Designing a minibinder against a Bacteroidales XRE family transcriptional regulator

The site on this XRE family transcriptional regulator from Bacteroidales posed a problem of mixed chemistry. Nonpolar side chains lay among serines and flexible, charged residues, so a binder had to cover greasy surface while compensating any polar groups it took out of water.

Target sequence: MEKEMINRLKIVLAEEQKSSKWLAEQLGKDRATVSKWVTNTMQPDARNLLRIAEALNIDAGRLLNQKHLNNERNRYYSTDKVR

Starting binder, 94 residues: SDELIKELEKKLIGIFGKDATEELVRDAEESEDPFKMFVNLLRVYVDEQVEKGGMSDEDFDRLINALKEVAAKASGDNKAAVESLIDFVKELRQ

Here is the predicted structure of the unmutated complex.
Amino acid sequence: MEKEMINRLKIVLAEEQKSSKWLAEQLGKDRATVSKWVTNTMQPDARNLLRIAEALNIDAGRLLNQKHLNNERNRYYSTDKVR
Amino acid sequence: SDELIKELEKKLIGIFGKDATEELVRDAEESEDPFKMFVNLLRVYVDEQVEKGGMSDEDFDRLINALKEVAAKASGDNKAAVESLIDFVKELRQ
Repeated sequence: MEKEMINRLKIVLAEEQKSSKWLAEQLGKDRATVSKWVTNTMQPDARNLLRIAEALNIDAGRLLNQKHLNNERNRYYSTDKVR
Repeated sequence: SDELIKELEKKLIGIFGKDATEELVRDAEESEDPFKMFVNLLRVYVDEQVEKGGMSDEDFDRLINALKEVAAKASGDNKAAVESLIDFVKELRQ
């Protein structure tokens, strides 16, 4: 089974050919904090998600794993039928 | 190429262990260009290992040699990507 992540920062950094070190320098953040985000042991708050998206010049939505949320939403809506 | 990923995977298991290496491969194989993504994910991963002090001189030597062997078999954009990673790893080592 695939491991589910809350944030996609690891994937996005790879897609943009950047590193955790680079991102920490761009944000002026502790390297340890960015590493925790990348490994999904801690989540960036909304302000930091926006700062990450700005530094990478991407849409902030790319930083969140929406597949899990969409699957849960579709499951609930599929079972809640309106007469 | 699938063959280059598998060759690099074999070498990386000896350096980073089976679980971490297989996760890199699984994540890479979800991409439209699995080899390029594997190289880019490895860049992120090695940066993380160096930050937490998990890379010995021997680990660096093994990694650089593994990447050089794969680069020798790669061509075009794949070769360029691996060579860029080698340069990055050497920079991290300093």

All structures and outcomes here reflect how a structure prediction model saw the interface, and none was measured in a laboratory.

At the start, the binder's third helix supplied most of the interface. Its Met37, Asn40, Leu41 and Val44 gathered around target Ala14, while its Asp47, Glu48 and Glu51 formed salt bridges with target Arg31. From the second helix, binder Glu23 and Asp27 paired with target Lys10. Each candidate was made by mutating the running best, initially this starting binder. Below, residues belong to the binder unless marked as the target's.

1. Changing leucine 41 to methionine and glutamate 51 to glutamine was predicted to destabilize the complex greatly. Leu41 had rested against target Lys10 and Ala14, and Glu51 had paired with target Arg31. The candidate could not be placed reliably on the target, so the effects of the more flexible methionine and the lost charge remained unresolved.

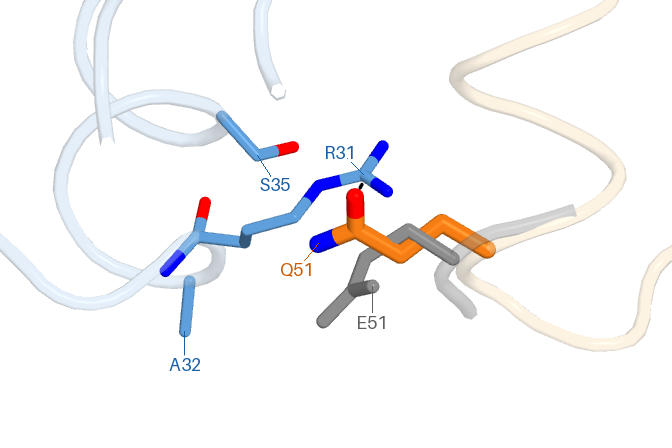
Glutamate 51 to glutamine near target Arg31, Ala32 and Ser35, with the old side chain gray, the new one orange and target residues blue. These views use one predicted model apiece and draw its polar contacts as dashes; a bond that most other predictions lack is treated as absent in the text.

2. With glutamate 23 to alanine and phenylalanine 88 to leucine, computed binding went down sharply. Alanine could not keep the salt bridge to target Lys10, and leucine replaced the ring that had lain against target Ser19. No dependable bound structure emerged, and either loss could have been responsible.

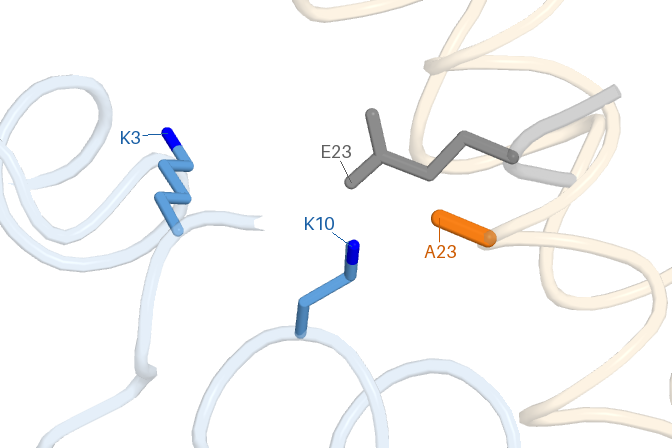
Glutamate 23 to alanine, with target Lys3 and Lys10.

3. The candidate carrying valine 44 to alanine and valine 46 to isoleucine scored far below the running best. Val44 had touched target Leu13 and Ala14, whereas Val46 had no consistent partner on the target. Shrinking Val44 plausibly left a hydrophobic gap, although the new arrangement was too uncertain to confirm this.

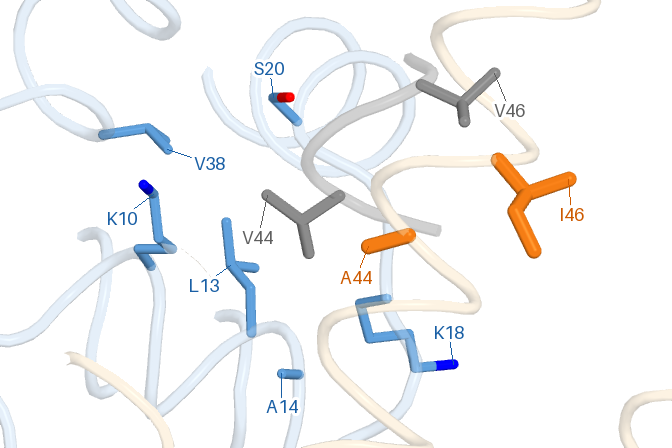
Valine 44 to alanine and valine 46 to isoleucine, with target residues including Leu13 and Ala14.

4. Mutating methionine 37 to proline and glutamate 51 to glutamine was predicted to weaken binding severely. Met37 had covered target Ile11, Ala14 and Glu15, and Glu51 had offset the charge of target Arg31. No clear binding mode remained. Proline lacks the backbone hydrogen that helices rely on, so it may have disturbed the third helix as well as the packing.

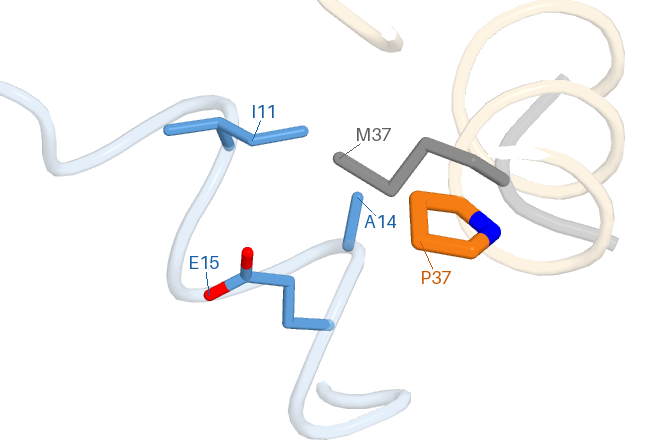
Methionine 37 to proline, beside target Ile11, Ala14 and Glu15.

5. Together, glutamate 9 to lysine and aspartate 27 to glutamate were predicted to stabilize the complex. Position 9 made no lasting target contact in either form, and Glu27 kept the salt bridge to target Lys10 and the contact with target Ile11. Its longer reach may have eased that pairing, but the unchanged contacts did not explain the gain. Both mutations were carried forward.

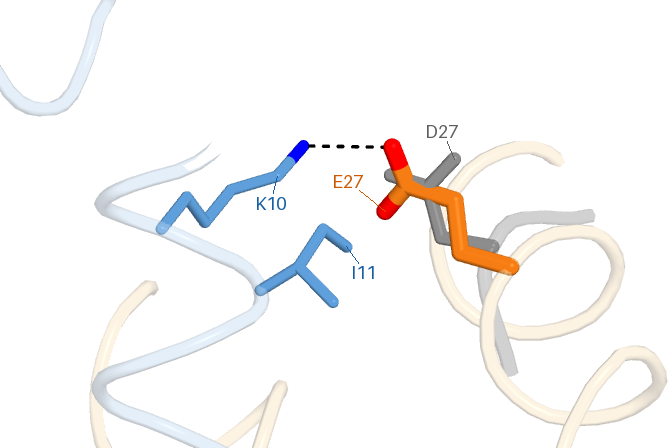
Aspartate 27 to glutamate, with target Lys10 and Ile11.

6. Computed binding went down steeply with arginine 43 to proline and aspartate 47 to proline. Arg43 had only grazed target Gln17 and Lys18, but Asp47 had hydrogen bonded to the backbone of target Ser20 and Lys21 and held target Arg31 through a salt bridge and a backbone hydrogen bond. The prolines probably distorted the main binding helix, and no credible complex formed in the model.

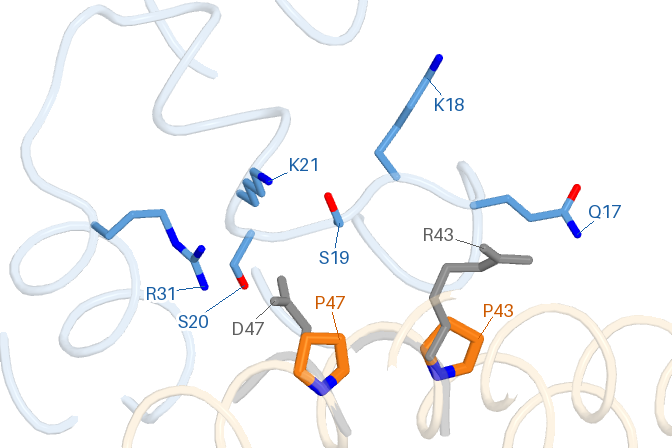
Aspartate 47 to proline and arginine 43 to proline, with target Gln17 through Lys21 and Arg31.

7. Arginine 26 to asparagine, paired with aspartate 47 to glutamate, scored far below the running best. Arg26 had no regular target contact, and the candidate's placement was uncertain. Since glutamate preserved the charge, the result suggested that aspartate's shorter length mattered for meeting the backbone of target Ser20 and Lys21.

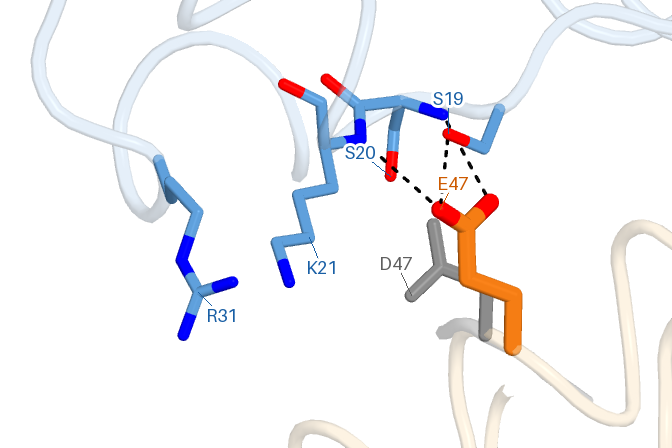
Aspartate 47 to glutamate, with target Ser19, Ser20, Lys21 and Arg31.

8. Changing arginine 43 to threonine and glutamate 48 to methionine was predicted to weaken binding greatly. Arg43 had been peripheral, while Glu48 had hydrogen bonded to target Ser20 and Ser35, paired with target Arg31 and touched target Val38. Methionine could not replace those polar interactions, a likely reason why the candidate found no settled position.

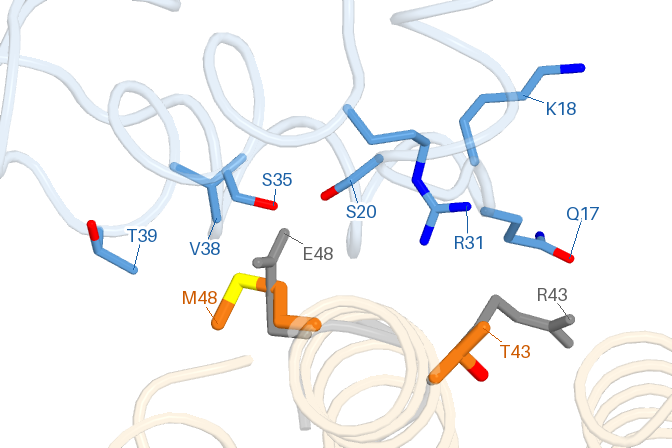
Glutamate 48 to methionine and arginine 43 to threonine, with target residues including Gln17, Ser20, Arg31 and Ser35.

9. With asparagine 40 to histidine and phenylalanine 88 to lysine, the candidate scored far below the running best. Asn40 had hydrogen bonded to the backbone of target Ala14, and Phe88 had met target Ser19. Histidine's bulk or lysine's charge near a basic stretch of the target might have interfered, but there was no trustworthy complex to inspect.

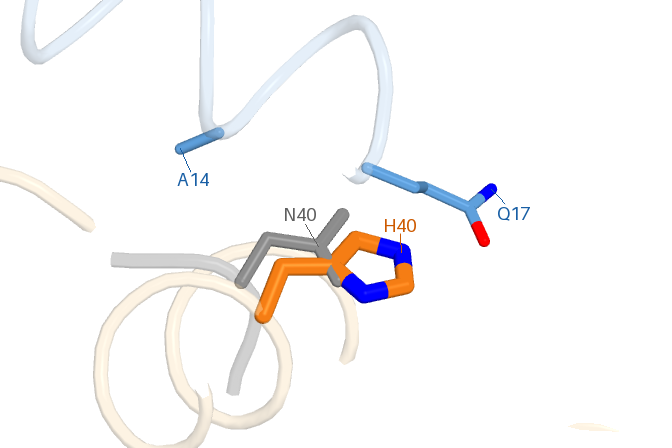
Asparagine 40 to histidine, beside target Ala14 and Gln17.

10. Asparagine 40 to leucine and glutamate 48 to threonine were predicted to destabilize the complex. Leu40 lay against target Ala14 and Gln17 without the old hydrogen bond. Thr48 touched target Val38 and Thr39 but gave up glutamate's polar links, and Asp47 lost its backbone hydrogen bond to target Arg31. Added packing by Leu24 and Leu41 around target Lys10 apparently did not compensate.

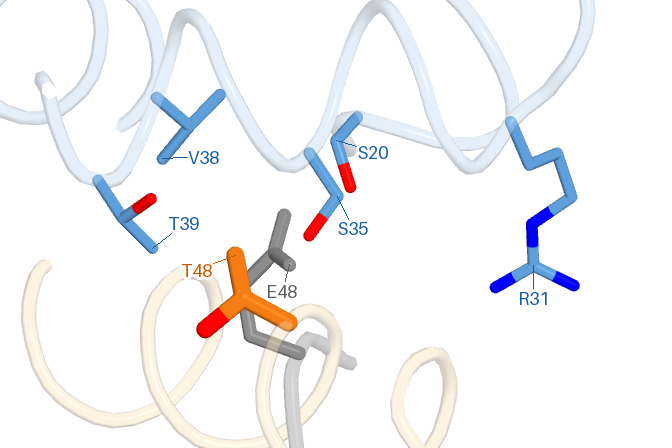
Glutamate 48 to threonine, with target Ser20, Arg31, Ser35, Val38 and Thr39.

11. After mutation of glutamate 30 to glycine and glutamate 48 to glutamine, computed binding went down sharply. Position 30 lost the salt bridge to target Lys67 that it made in the running best. Gln48 still reached target Ser35 and Val38, but no longer target Ser20 or Arg31. This pointed to a need for charge at position 48, though the glycine may have shared the blame.

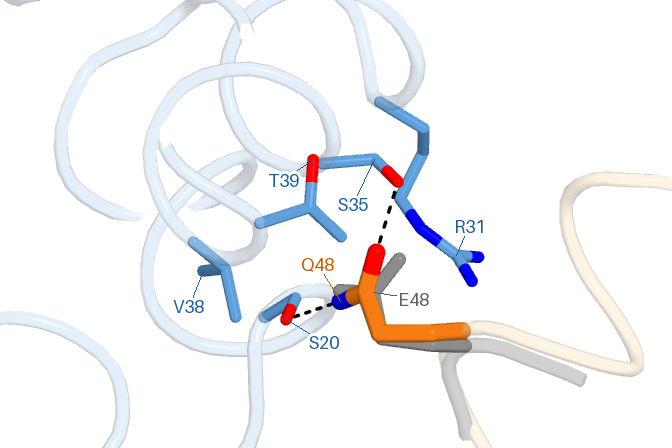
Glutamate 48 to glutamine, with target Ser20, Arg31, Ser35, Val38 and Thr39.

12. Combining aspartate 47 to lysine with phenylalanine 88 to leucine was predicted to destabilize the complex severely. A positive side chain replaced the acid beside target Arg31 and Lys21, and the ring against target Ser19 disappeared. Repulsion was a reasonable inference, although the bound geometry was unresolved.

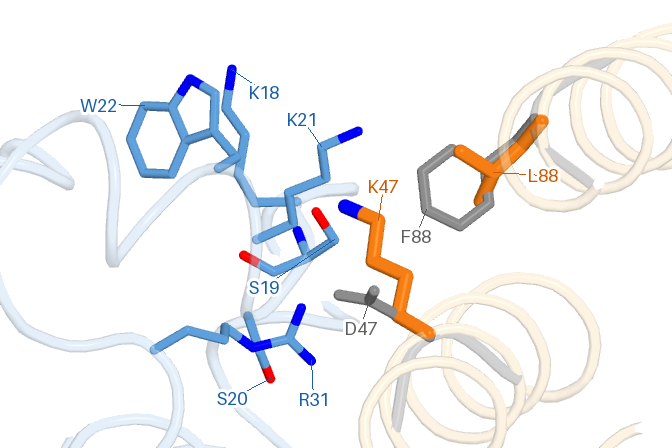
Aspartate 47 to lysine and phenylalanine 88 to leucine, overlaid on the earlier design's pose, near target Ser19, Lys21 and Arg31.

13. Aspartate 47 to lysine, this time with glutamate 51 to glutamine, scored far below the running best. Both original acids had formed salt bridges with target Arg31, and the candidate had no convincing docked arrangement. Lys47 was the mutation shared with the previous candidate, which added to the suspicion against it.

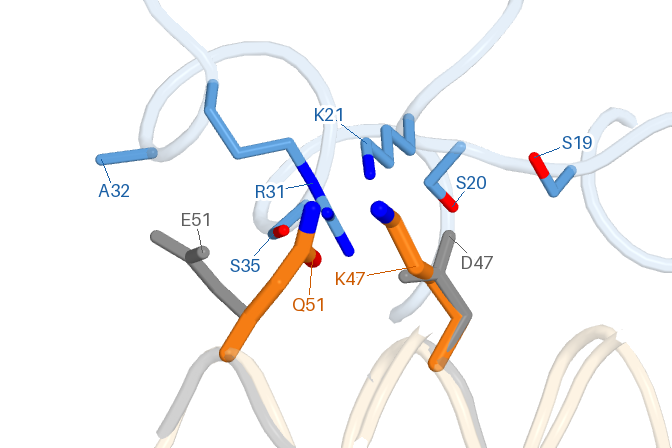
Aspartate 47 to lysine and glutamate 51 to glutamine, overlaid on the earlier design's pose, near target Lys21, Arg31 and Ser35.

14. Mutating asparagine 40 to leucine and leucine 41 to valine was predicted to weaken binding greatly. Leu40 again traded a hydrogen bond for contact with target Gln17, while Val41 only brushed target Ala14, where leucine had packed. Glu27 and Val44 gained packing against target Lys10, but Met37 left target Ala14 and Asp47 lost the backbone of target Ser20 and Lys21. The helix seemed to have shifted.

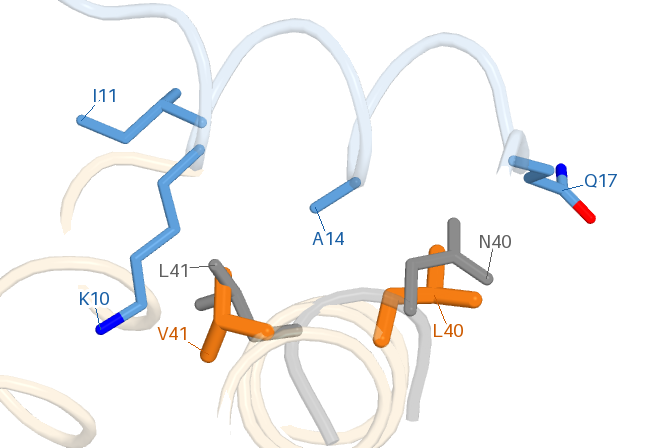
Asparagine 40 to leucine and leucine 41 to valine, with target Lys10, Ile11, Ala14 and Gln17.

15. With glutamate 51 to phenylalanine and lysine 52 to alanine, computed binding went up. Phe51 gave up the salt bridge to target Arg31 but still lay against that residue and extended to target Ala32 and Ser35. Position 52 had no persistent target contact before or after, so the ring's broader coverage was the likelier cause. Both mutations joined the running best.

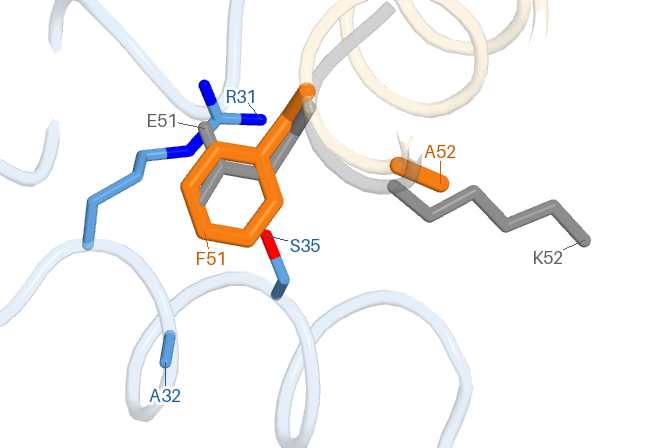
Glutamate 51 to phenylalanine and lysine 52 to alanine, with target Arg31, Ala32 and Ser35.

16. The candidate with arginine 43 to isoleucine and glutamate 48 to aspartate scored below the running best. Ile43 lost arginine's light touch on target Gln17 and Lys18. Asp48 kept the hydrogen bonds and salt bridge but no longer met target Val38, while Phe51 left target Ser35 and Phe88 left target Ser19. The shorter acid may have held its partners at the expense of nearby packing.

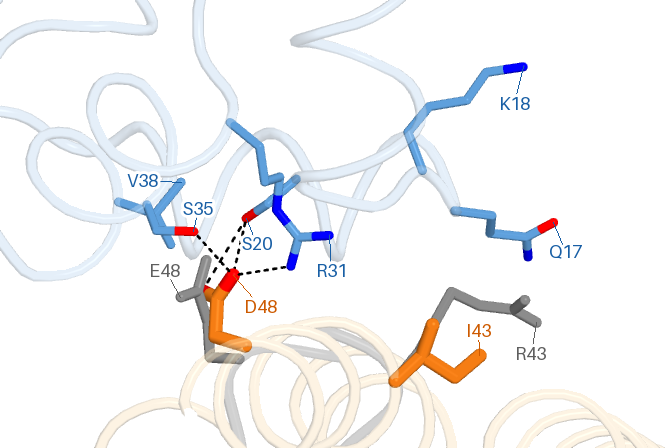
Glutamate 48 to aspartate and arginine 43 to isoleucine, with target residues including Gln17, Arg31, Ser35 and Val38.

17. Glycine 54 to lysine and methionine 55 to isoleucine left computed binding essentially unchanged. Both sat in a loop and engaged the target in neither form, which fitted the result. The mutations were not kept.

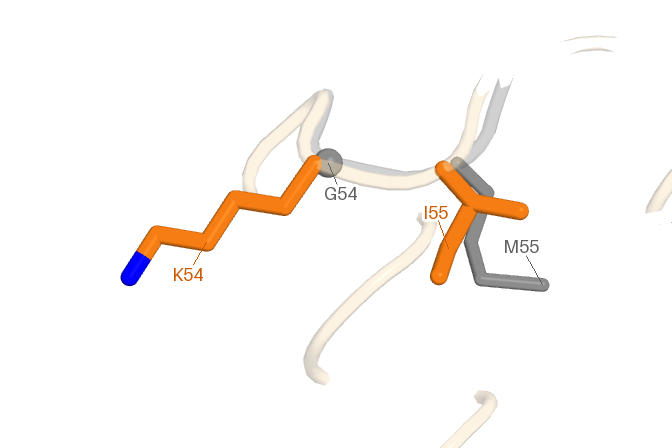
Glycine 54 to lysine and methionine 55 to isoleucine, with no target residue near enough to show.

18. Changing asparagine 40 to glycine and alanine 81 to leucine was predicted to strengthen binding. Gly40 gave up the hydrogen bond to target Ala14 and only skimmed the surface. Leu81, on the fifth helix, reached target Gln17 as alanine had not, and Lys36 and Arg43 gained hydrogen bonds to that same residue. Meanwhile Glu23 lost its salt bridge to target Lys10, and Glu48 its contact with target Val38. Glycine may have made room for its neighbors to close around target Gln17, but neither mutation was tested alone. Both were kept.

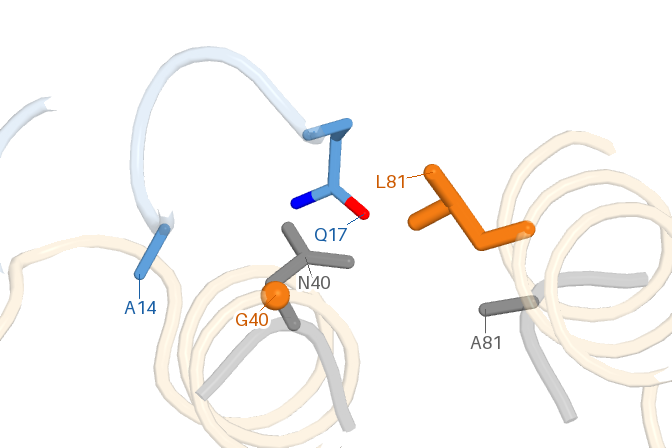
Asparagine 40 to glycine and alanine 81 to leucine, with target Ala14 and Gln17.

Candidate 18 was the best overall, scoring far above the starting binder with a confidently predicted interface. It carried Lys9, Glu27, Gly40, Phe51, Ala52 and Leu81.

Final sequence: SDELIKELKKKLIGIFGKDATEELVREAEESEDPFKMFVGLLRVYVDEQVFAGGMSDEDFDRLINALKEVAAKASGDNKALVESLIDFVKELRQ

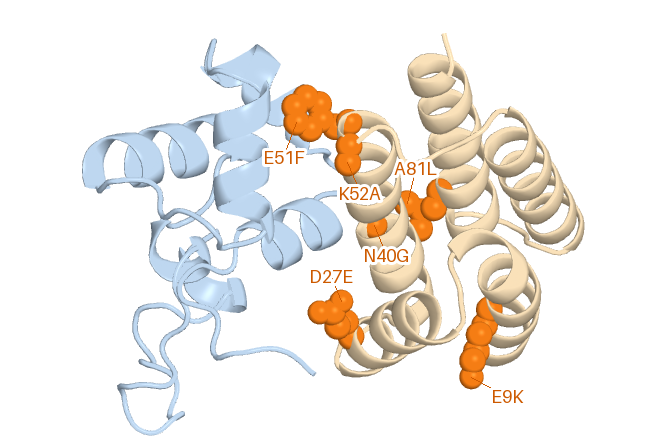
The whole final complex, with the target pale blue, the binder pale orange and side chains changed from the start as orange spheres.

For this target, the predictions favored an intact third helix with a nonpolar patch and an acidic one. Met37, Leu41 and Val44 covered the surface around target Ala14. Asp47 met the backbone of target Ser20 and Lys21, Glu48 met target Ser20 and Ser35, and both paired with target Arg31. Beside them, an aromatic ring at position 51 appeared preferable to another acid. At the edges, the favored design set Glu27 against target Lys10, Glu91 against target Lys21 and Phe88 against target Ser19. It also combined a tiny residue at position 40 with Leu81, Lys36 and Arg43 around target Gln17.

The predictions disfavored candidates with prolines in the third helix, smaller side chains at 41 or 44, bulkier ones at 40, replacements for Phe88, or a change of charge or length at 47 or 48. Because mutations always came in pairs, each of these single-position preferences remained an inference.